Variants of a minibinder against the chemotaxis protein CheW

Target, CheW from Halobacteria: MSQATPTDTVEATGQVLEFELGPETYCVDIDYVTEIVDVGELTGLPNAPDYVRGVMDLRGRTTAIVDPKSIFDIDGTDADGQRIIVFDPEIIGDRKAAGWLVDEVRQVVKLDSDTIEAAPDGGREAVRGVINHEDDDRGFVIWVDPQAVHR

Starting binder, a 92-residue minibinder: SRRERLLAAADELIRAIKRKSAGKPELFRPFKGLYLGFLAATMNGEDEFEFTPLVDDLTEEEREFFEDLMDELGAEYEFDGKTYRIDLRKLQ

A model of the two together, with the target as the first chain:
Amino acid sequence: MSQATPTDTVEATGQVLEFELGPETYCVDIDYVTEIVDVGELTGLPNAPDYVRGVMDLRGRTTAIVDPKSIFDIDGTDADGQRIIVFDPEIIGDRKAAGWLVDEVRQVVKLDSDTIEAAPDGGREAVRGVINHEDDDRGFVIWVDPQAVHR
Amino acid sequence: SRRERLLAAADELIRAIKRKSAGKPELFRPFKGLYLGFLAATMNGEDEFEFTPLVDDLTEEEREFFEDLMDELGAEYEFDGKTYRIDLRKLQ
């Protein structure tokens, strides 16, 4: 049970894990994340949806490895993902273990409510907002809800 | 390698967090992002990282909880009143 963000609303007390998908930076609430690991050998799944790259054994638990570039319609790059953000199966994936294949993991930052802007109309339901770090060169960070992605 | 040693230290950190907060889980709340911040820094090959607790003012018990974690890991740190800077260089 998470107590970090009581309503999933924007709070200055919440923290997110920032990561890269292609040229863009995304983040998710750390409350959903249990671990960050290197991508290992993936086993393909027959008849899996296109966005499922395969499965990987993580400490005895078979974990579906999802490609969010396919989900968010991000153009392919020469770089393959090399990190996996592992989600809490009690919260994400309807009790199925899941992880996201991402290009790089950056940092954990405390959200600053002054930097958060509403998601654009017509955006994906999973986009909670856009973080604009106006005081440095970090640019925009797209704040996403992995629960909405994995419904 | 250094990365492998730091990953082992991250495992020790999460185990120490669980052990030291087992009787009083609220002690962990200000430090929820500490483990993931440690992991991210390790994966990026950083010598240090910053961590800002979720509360503006830590209690004495909360400060002791953090200090005990760092002592167990052997990590040095500085605190500026808001943000910890945690040095990973001596965890080898």

The site on CheW consisted mostly of strands, taking in Gln15, the stretch from Ile30 to Asp38, Arg83, and much of Glu104 to Lys110. Every structure and binding outcome described here was predicted by computation, and none was measured.

In the starting design, the binder's helix 2 laid Leu36, Leu39 and Met43 against the surface around target Ile36. Binder Asn44 hydrogen-bonded to the backbone of target Val105 and Arg106, and a binder loop ran past target Gln15 and Lys110. Salt bridges joined binder Arg3, Asp11, Lys32 and Asp56 to target Asp38, Arg59, Asp31 and Lys110, respectively.

Variant 1. L54Y put an aromatic ring in place of a binder loop leucine that rested on target Gly14 and Gln15. Binding held steady in the model, and the starting design was kept. The tyrosine touched only target Gly14, while the backbone hydrogen bond from binder Gly33 to target Gln15 and the salt bridge from binder Asp56 to target Lys110 disappeared. This edge of the interface seemed to tolerate some rearrangement.

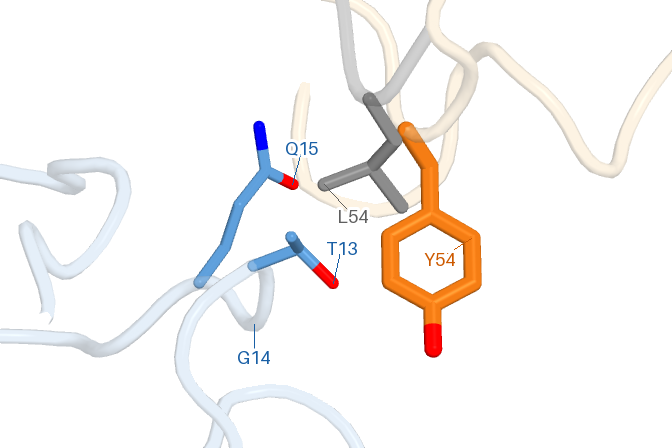
L54Y beside target Thr13, Gly14 and Gln15, with the old side chain in gray, the new one in orange and target residues in blue. Dashes in these pictures mark polar contacts in a single prediction; the discussion ignores those that don't recur across predictions.

Variant 2. R3W replaced the helix 1 arginine that paired with target Asp38 and lay near the like charge of target Arg83. Predicted affinity went down relative to the start, and the mutation was dropped. The tryptophan lay against Asp38 but could not balance its charge, suggesting that the salt bridge was worth more than any relief from repulsion.

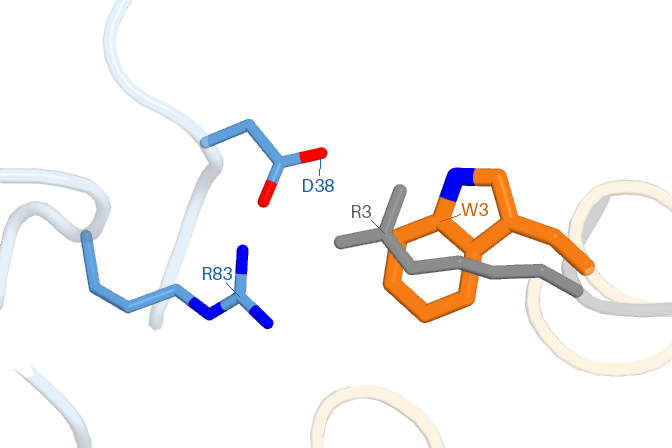
R3W with target Asp38 and Arg83.

Variant 3. E46R and L91I changed two binder loop residues, neither in steady contact with CheW. The prediction was that this pair would probably improve binding, and the variant became the best design so far. Binder Arg46 hydrogen-bonded to the backbone of target Arg106, despite their like charges, while binder Ile91 made no lasting contact. Trading a negative charge for a positive one may have suited a target that is acidic overall, but the two mutations were not tested apart.

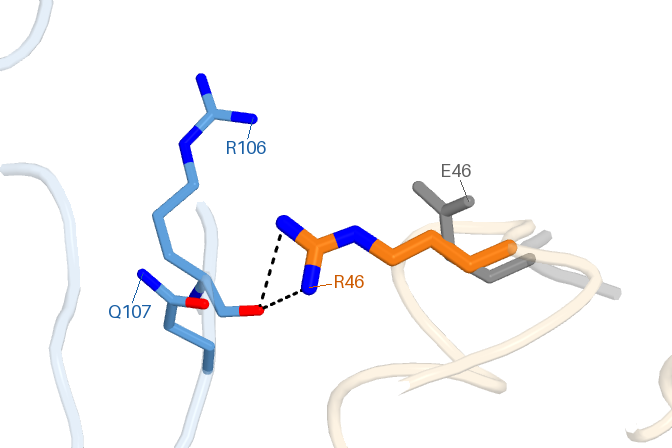
E46R with target Arg106 and Gln107.

Variant 4. M43Q altered the helix 2 methionine that packed against target Ile36, Val37 and Arg83 and made a backbone hydrogen bond to Arg83. With it, the binder was expected to bind far less avidly than variant 3, so methionine stayed. The glutamine still met Ile36 and Arg83 but lost Val37 and the hydrogen bond. A polar amide was probably a poor match for this largely hydrophobic patch, even on a side chain of similar length.

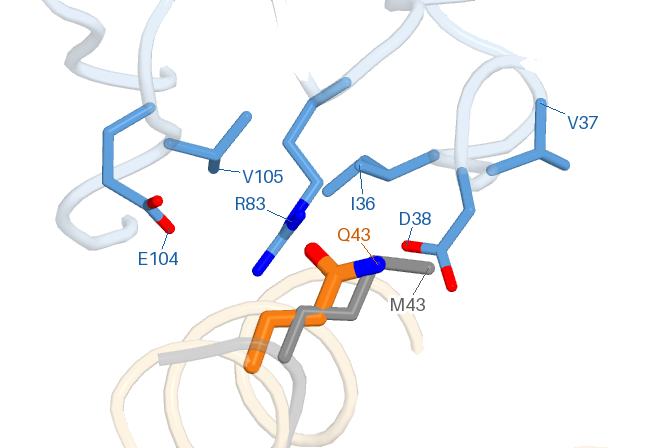
M43Q among target Ile36, Val37, Asp38, Arg83, Glu104 and Val105.

Variant 5. E62Q removed a charge from helix 3, at a position with no regular partner on the target. Predicted binding afterward was essentially unchanged, and variant 3 remained the best design so far. The glutamine found no partner either, so this charge apparently mattered little to the interface.

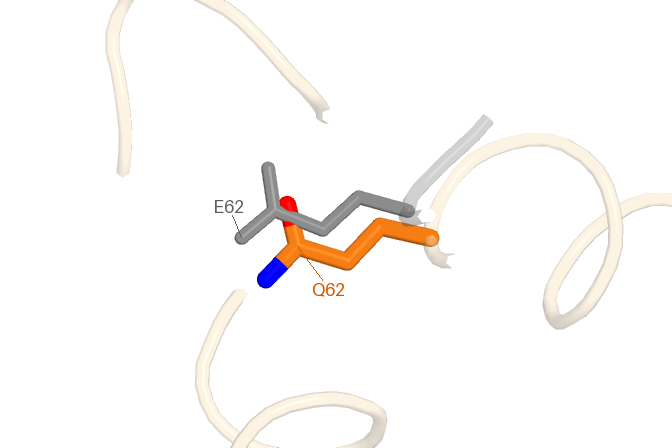
E62Q, with no target residue near enough to be drawn.

Variant 6. R3M removed the helix 1 arginine paired with target Asp38, and D56E lengthened a loop aspartate that by then only grazed target Lys110. Modelled binding dropped, and neither mutation was kept. Neither new side chain held a contact with CheW, and binder Thr52 came away from target Lys110. Loss of the Asp38 salt bridge was a plausible cause, as in variant 2, although D56E may have contributed.

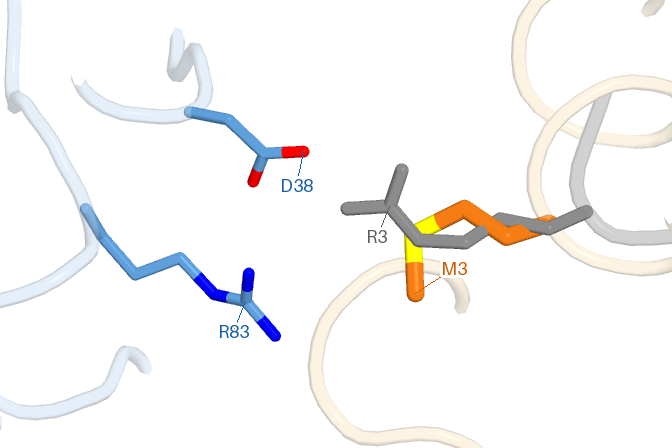
R3M with target Asp38 and Arg83.

Variant 7. A40M enlarged a helix 2 alanine that lightly touched target Leu17, Ile36, Val105, Arg106 and Gln107. Alongside it, T52E changed a loop threonine that had a backbone hydrogen bond to target Gln15 and leaned on target Lys110. Predicted affinity fell sharply, and both were discarded. The methionine packed against Leu17, Val105 and Gln107, and the glutamate kept the Gln15 bond and formed a salt bridge with Lys110, but binder Arg46 lost its hydrogen bond to Arg106. A bulky residue may have crowded a closely fitting helix, though the cost could not be assigned to either mutation alone.

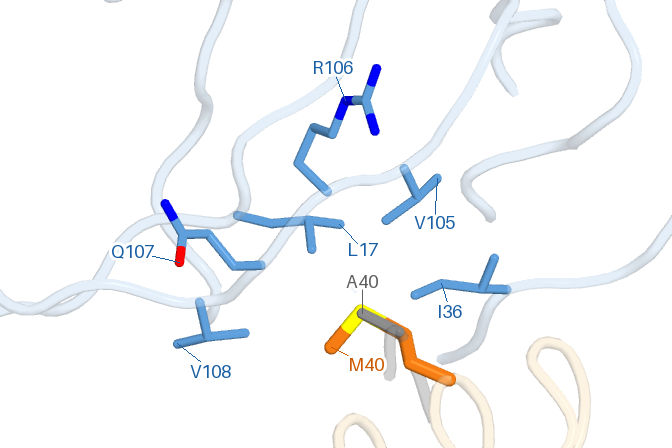
A40M among target Leu17, Ile36 and Val105 to Val108.

Variant 8. L36F replaced the helix 2 leucine seated against target Ile30, Val33, Glu35 and Ile36. The model indicated that this would probably compromise binding, so leucine was retained. The phenylalanine kept all those neighbors and also reached target Thr34. The contacts alone did not explain the decline, though a broad, rigid ring may have fitted less comfortably than a branched chain.

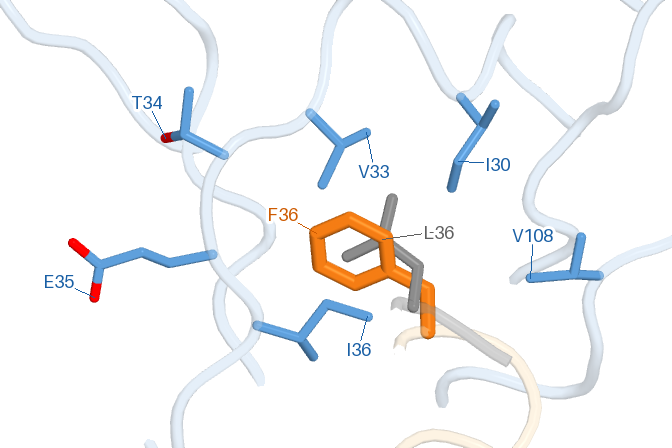
L36F among target Ile30, Val33 to Ile36, and Val108.

Variant 9. A40G removed the helix 2 methyl group that brushed target Leu17, Ile36 and Val105 to Gln107. With glycine there, the binder was predicted to bind far less avidly, and alanine stayed. The binder could no longer be placed reliably on CheW, so no new contacts could be read. Glycine tends to destabilize helices and would also leave a small gap. Together with variant 7, this suggested a space well matched to alanine.

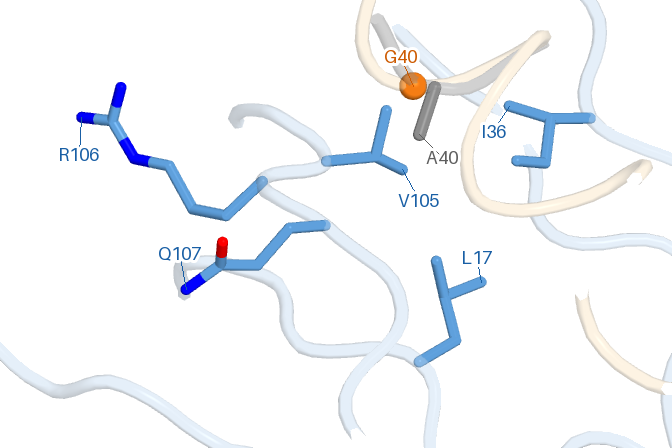
A40G, laid onto the earlier design's pose, with target Leu17, Ile36 and Val105 to Gln107.

Variant 10. K32R and N44R both lay in helix 2, where the lysine paired with target Asp31 and the asparagine skimmed target Glu104, Val105 and Arg106. Computed binding after the pair was about the same, and neither was carried forward. Binder Arg32 preserved the salt bridge. Binder Arg44 paired with target Glu20, hydrogen-bonded to the Val105 backbone and lay against the positively charged Arg106, while binder Thr52 lost its contact with target Lys110. The gains and costs may have cancelled.

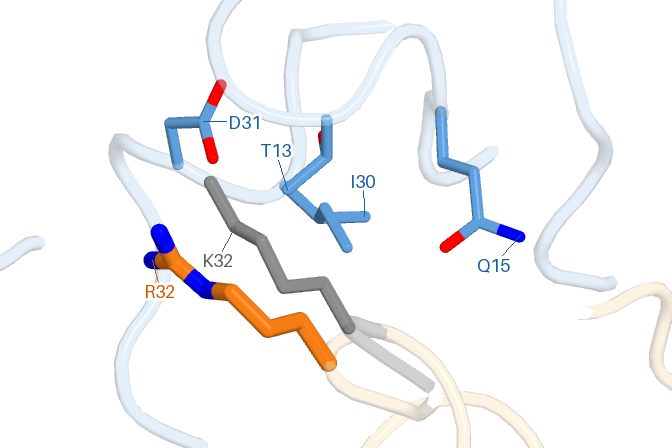
K32R with target Thr13, Gln15, Ile30 and Asp31.

Variant 11. L54Q put a polar residue in place of the loop leucine resting on target Gln15. Binding stayed level, according to the model, and leucine was kept. The glutamine rested on Gln15 too. Since tyrosine had also been tolerated, this position seemed to have little preference in side-chain chemistry.

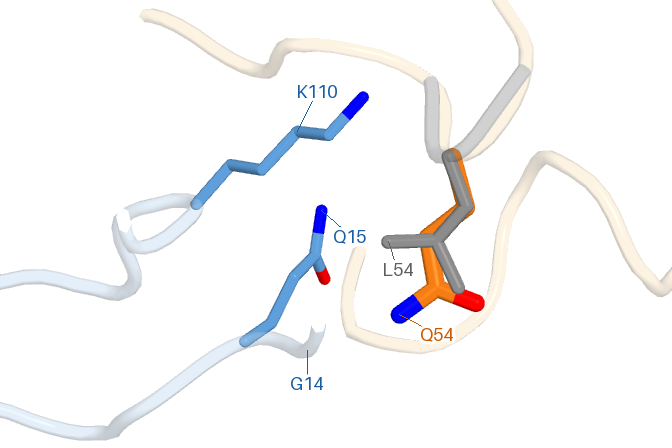
L54Q with target Gly14, Gln15 and Lys110.

Variant 12. A8E added a negative charge to helix 1, replacing an alanine with no consistent target contact. Predicted affinity was flat, and variant 3 remained the best design so far. The glutamate did not engage CheW either, which was probably why it had so little effect.

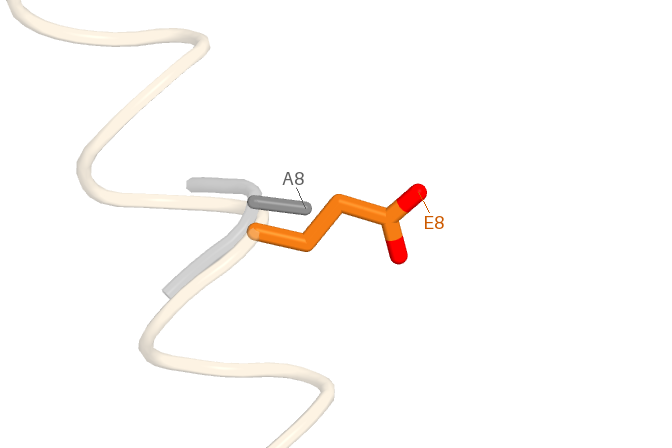
A8E, with no target residue close enough to be shown.

Variant 13. R46K exchanged the loop arginine bonded to the backbone of target Arg106 for another positive residue. By the prediction, binding would probably be left much as it was, and arginine was retained. The lysine made no steady contact, while binder Met43 gained packing against target Asp38. The arginine's hydrogen bond therefore looked dispensable, and any benefit from this position in variant 3 more likely came from the change in charge.

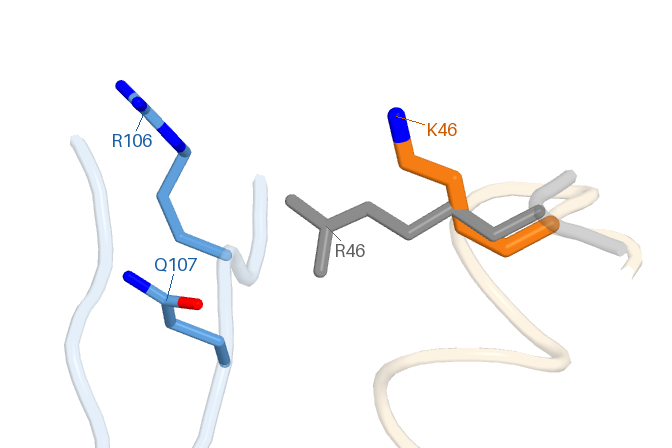
R46K with target Arg106 and Gln107.

Variant 14. F51Q replaced a phenylalanine in the binder's strand 1 that only just reached target Gln15. With it, the binder was predicted to bind more avidly than variant 3, making this the best design so far. The glutamine also only grazed Gln15. Elsewhere, binder Lys32 traded its salt bridge with target Asp31 for hydrogen bonds to the backbone of target Ile30 and Val33, and binder Leu54 left Gln15. The local contact did not account for the gain, which may have reflected a shift in how the binder sat.

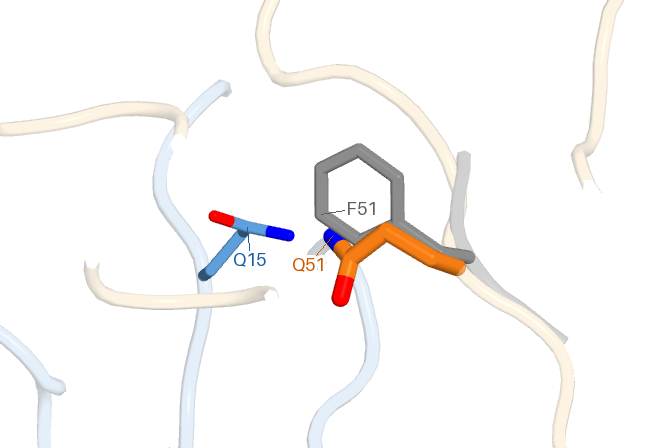
F51Q with target Gln15.

Variant 15. P30I replaced a proline in the binder's helix 2 that made glancing contact with target Gln15. Predicted binding after the mutation improved over variant 14, and it was kept. The new isoleucine had no steady target contact, but binder Gln51 now packed against target Val108 and binder Leu54 returned to Gln15. Proline lacks a backbone amide hydrogen and constrains a helix, so its removal may have helped indirectly by letting nearby parts of the binder settle.

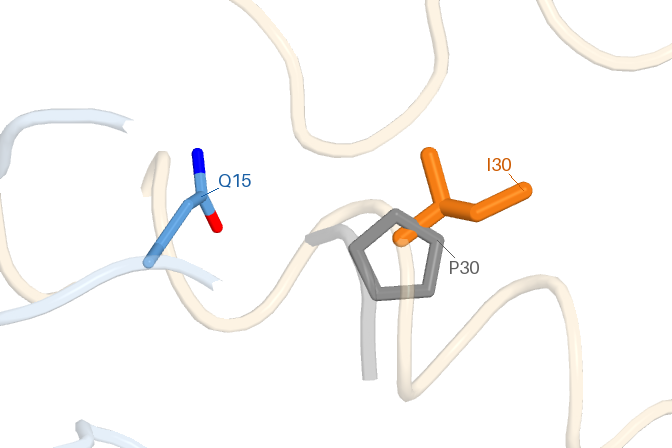
P30I with target Gln15.

Variant 15 was the best design overall. It carried P30I, E46R, F51Q and L91I, its modelled interface was confident, and its predicted binding was far better than that of the start.

Final binder: SRRERLLAAADELIRAIKRKSAGKPELFRIFKGLYLGFLAATMNGRDEFEQTPLVDDLTEEEREFFEDLMDELGAEYEFDGKTYRIDLRKIQ

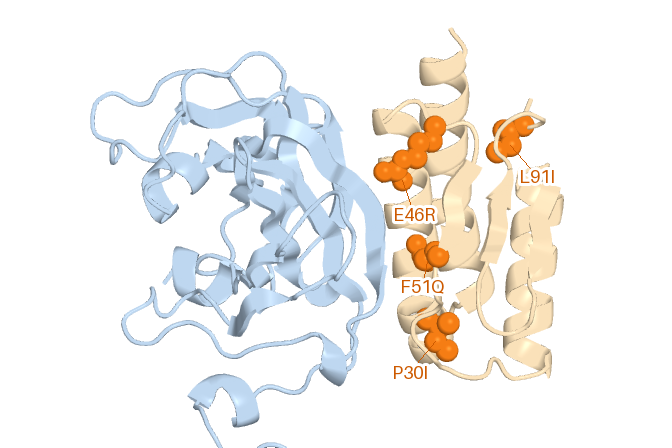
The whole final complex, with CheW in pale blue, the binder in pale orange and side chains that differ from the start as orange spheres.

The predictions favored a binder that laid a closely fitted hydrophobic helix across target Ile36, with leucine at binder position 36, alanine at 40 and methionine at 43. Binder Leu39 shared that surface but was never varied. Around this core, the favored design had Arg3 paired with target Asp38, Lys32 and Asn44 hydrogen-bonding to the target's backbone, and Thr52, Leu54 and Asp56 covering the region of target Gln15 and Lys110.

On the binder, the predictions also preferred glutamine to phenylalanine at 51 and isoleucine to proline at 30. Arginine and lysine served about equally at 46, and positions 8, 54 and 62 tolerated the substitutions tried. They argued against phenylalanine at 36, glycine and possibly bulky residues at 40, a polar amide at 43, and loss of the positive charge at 3.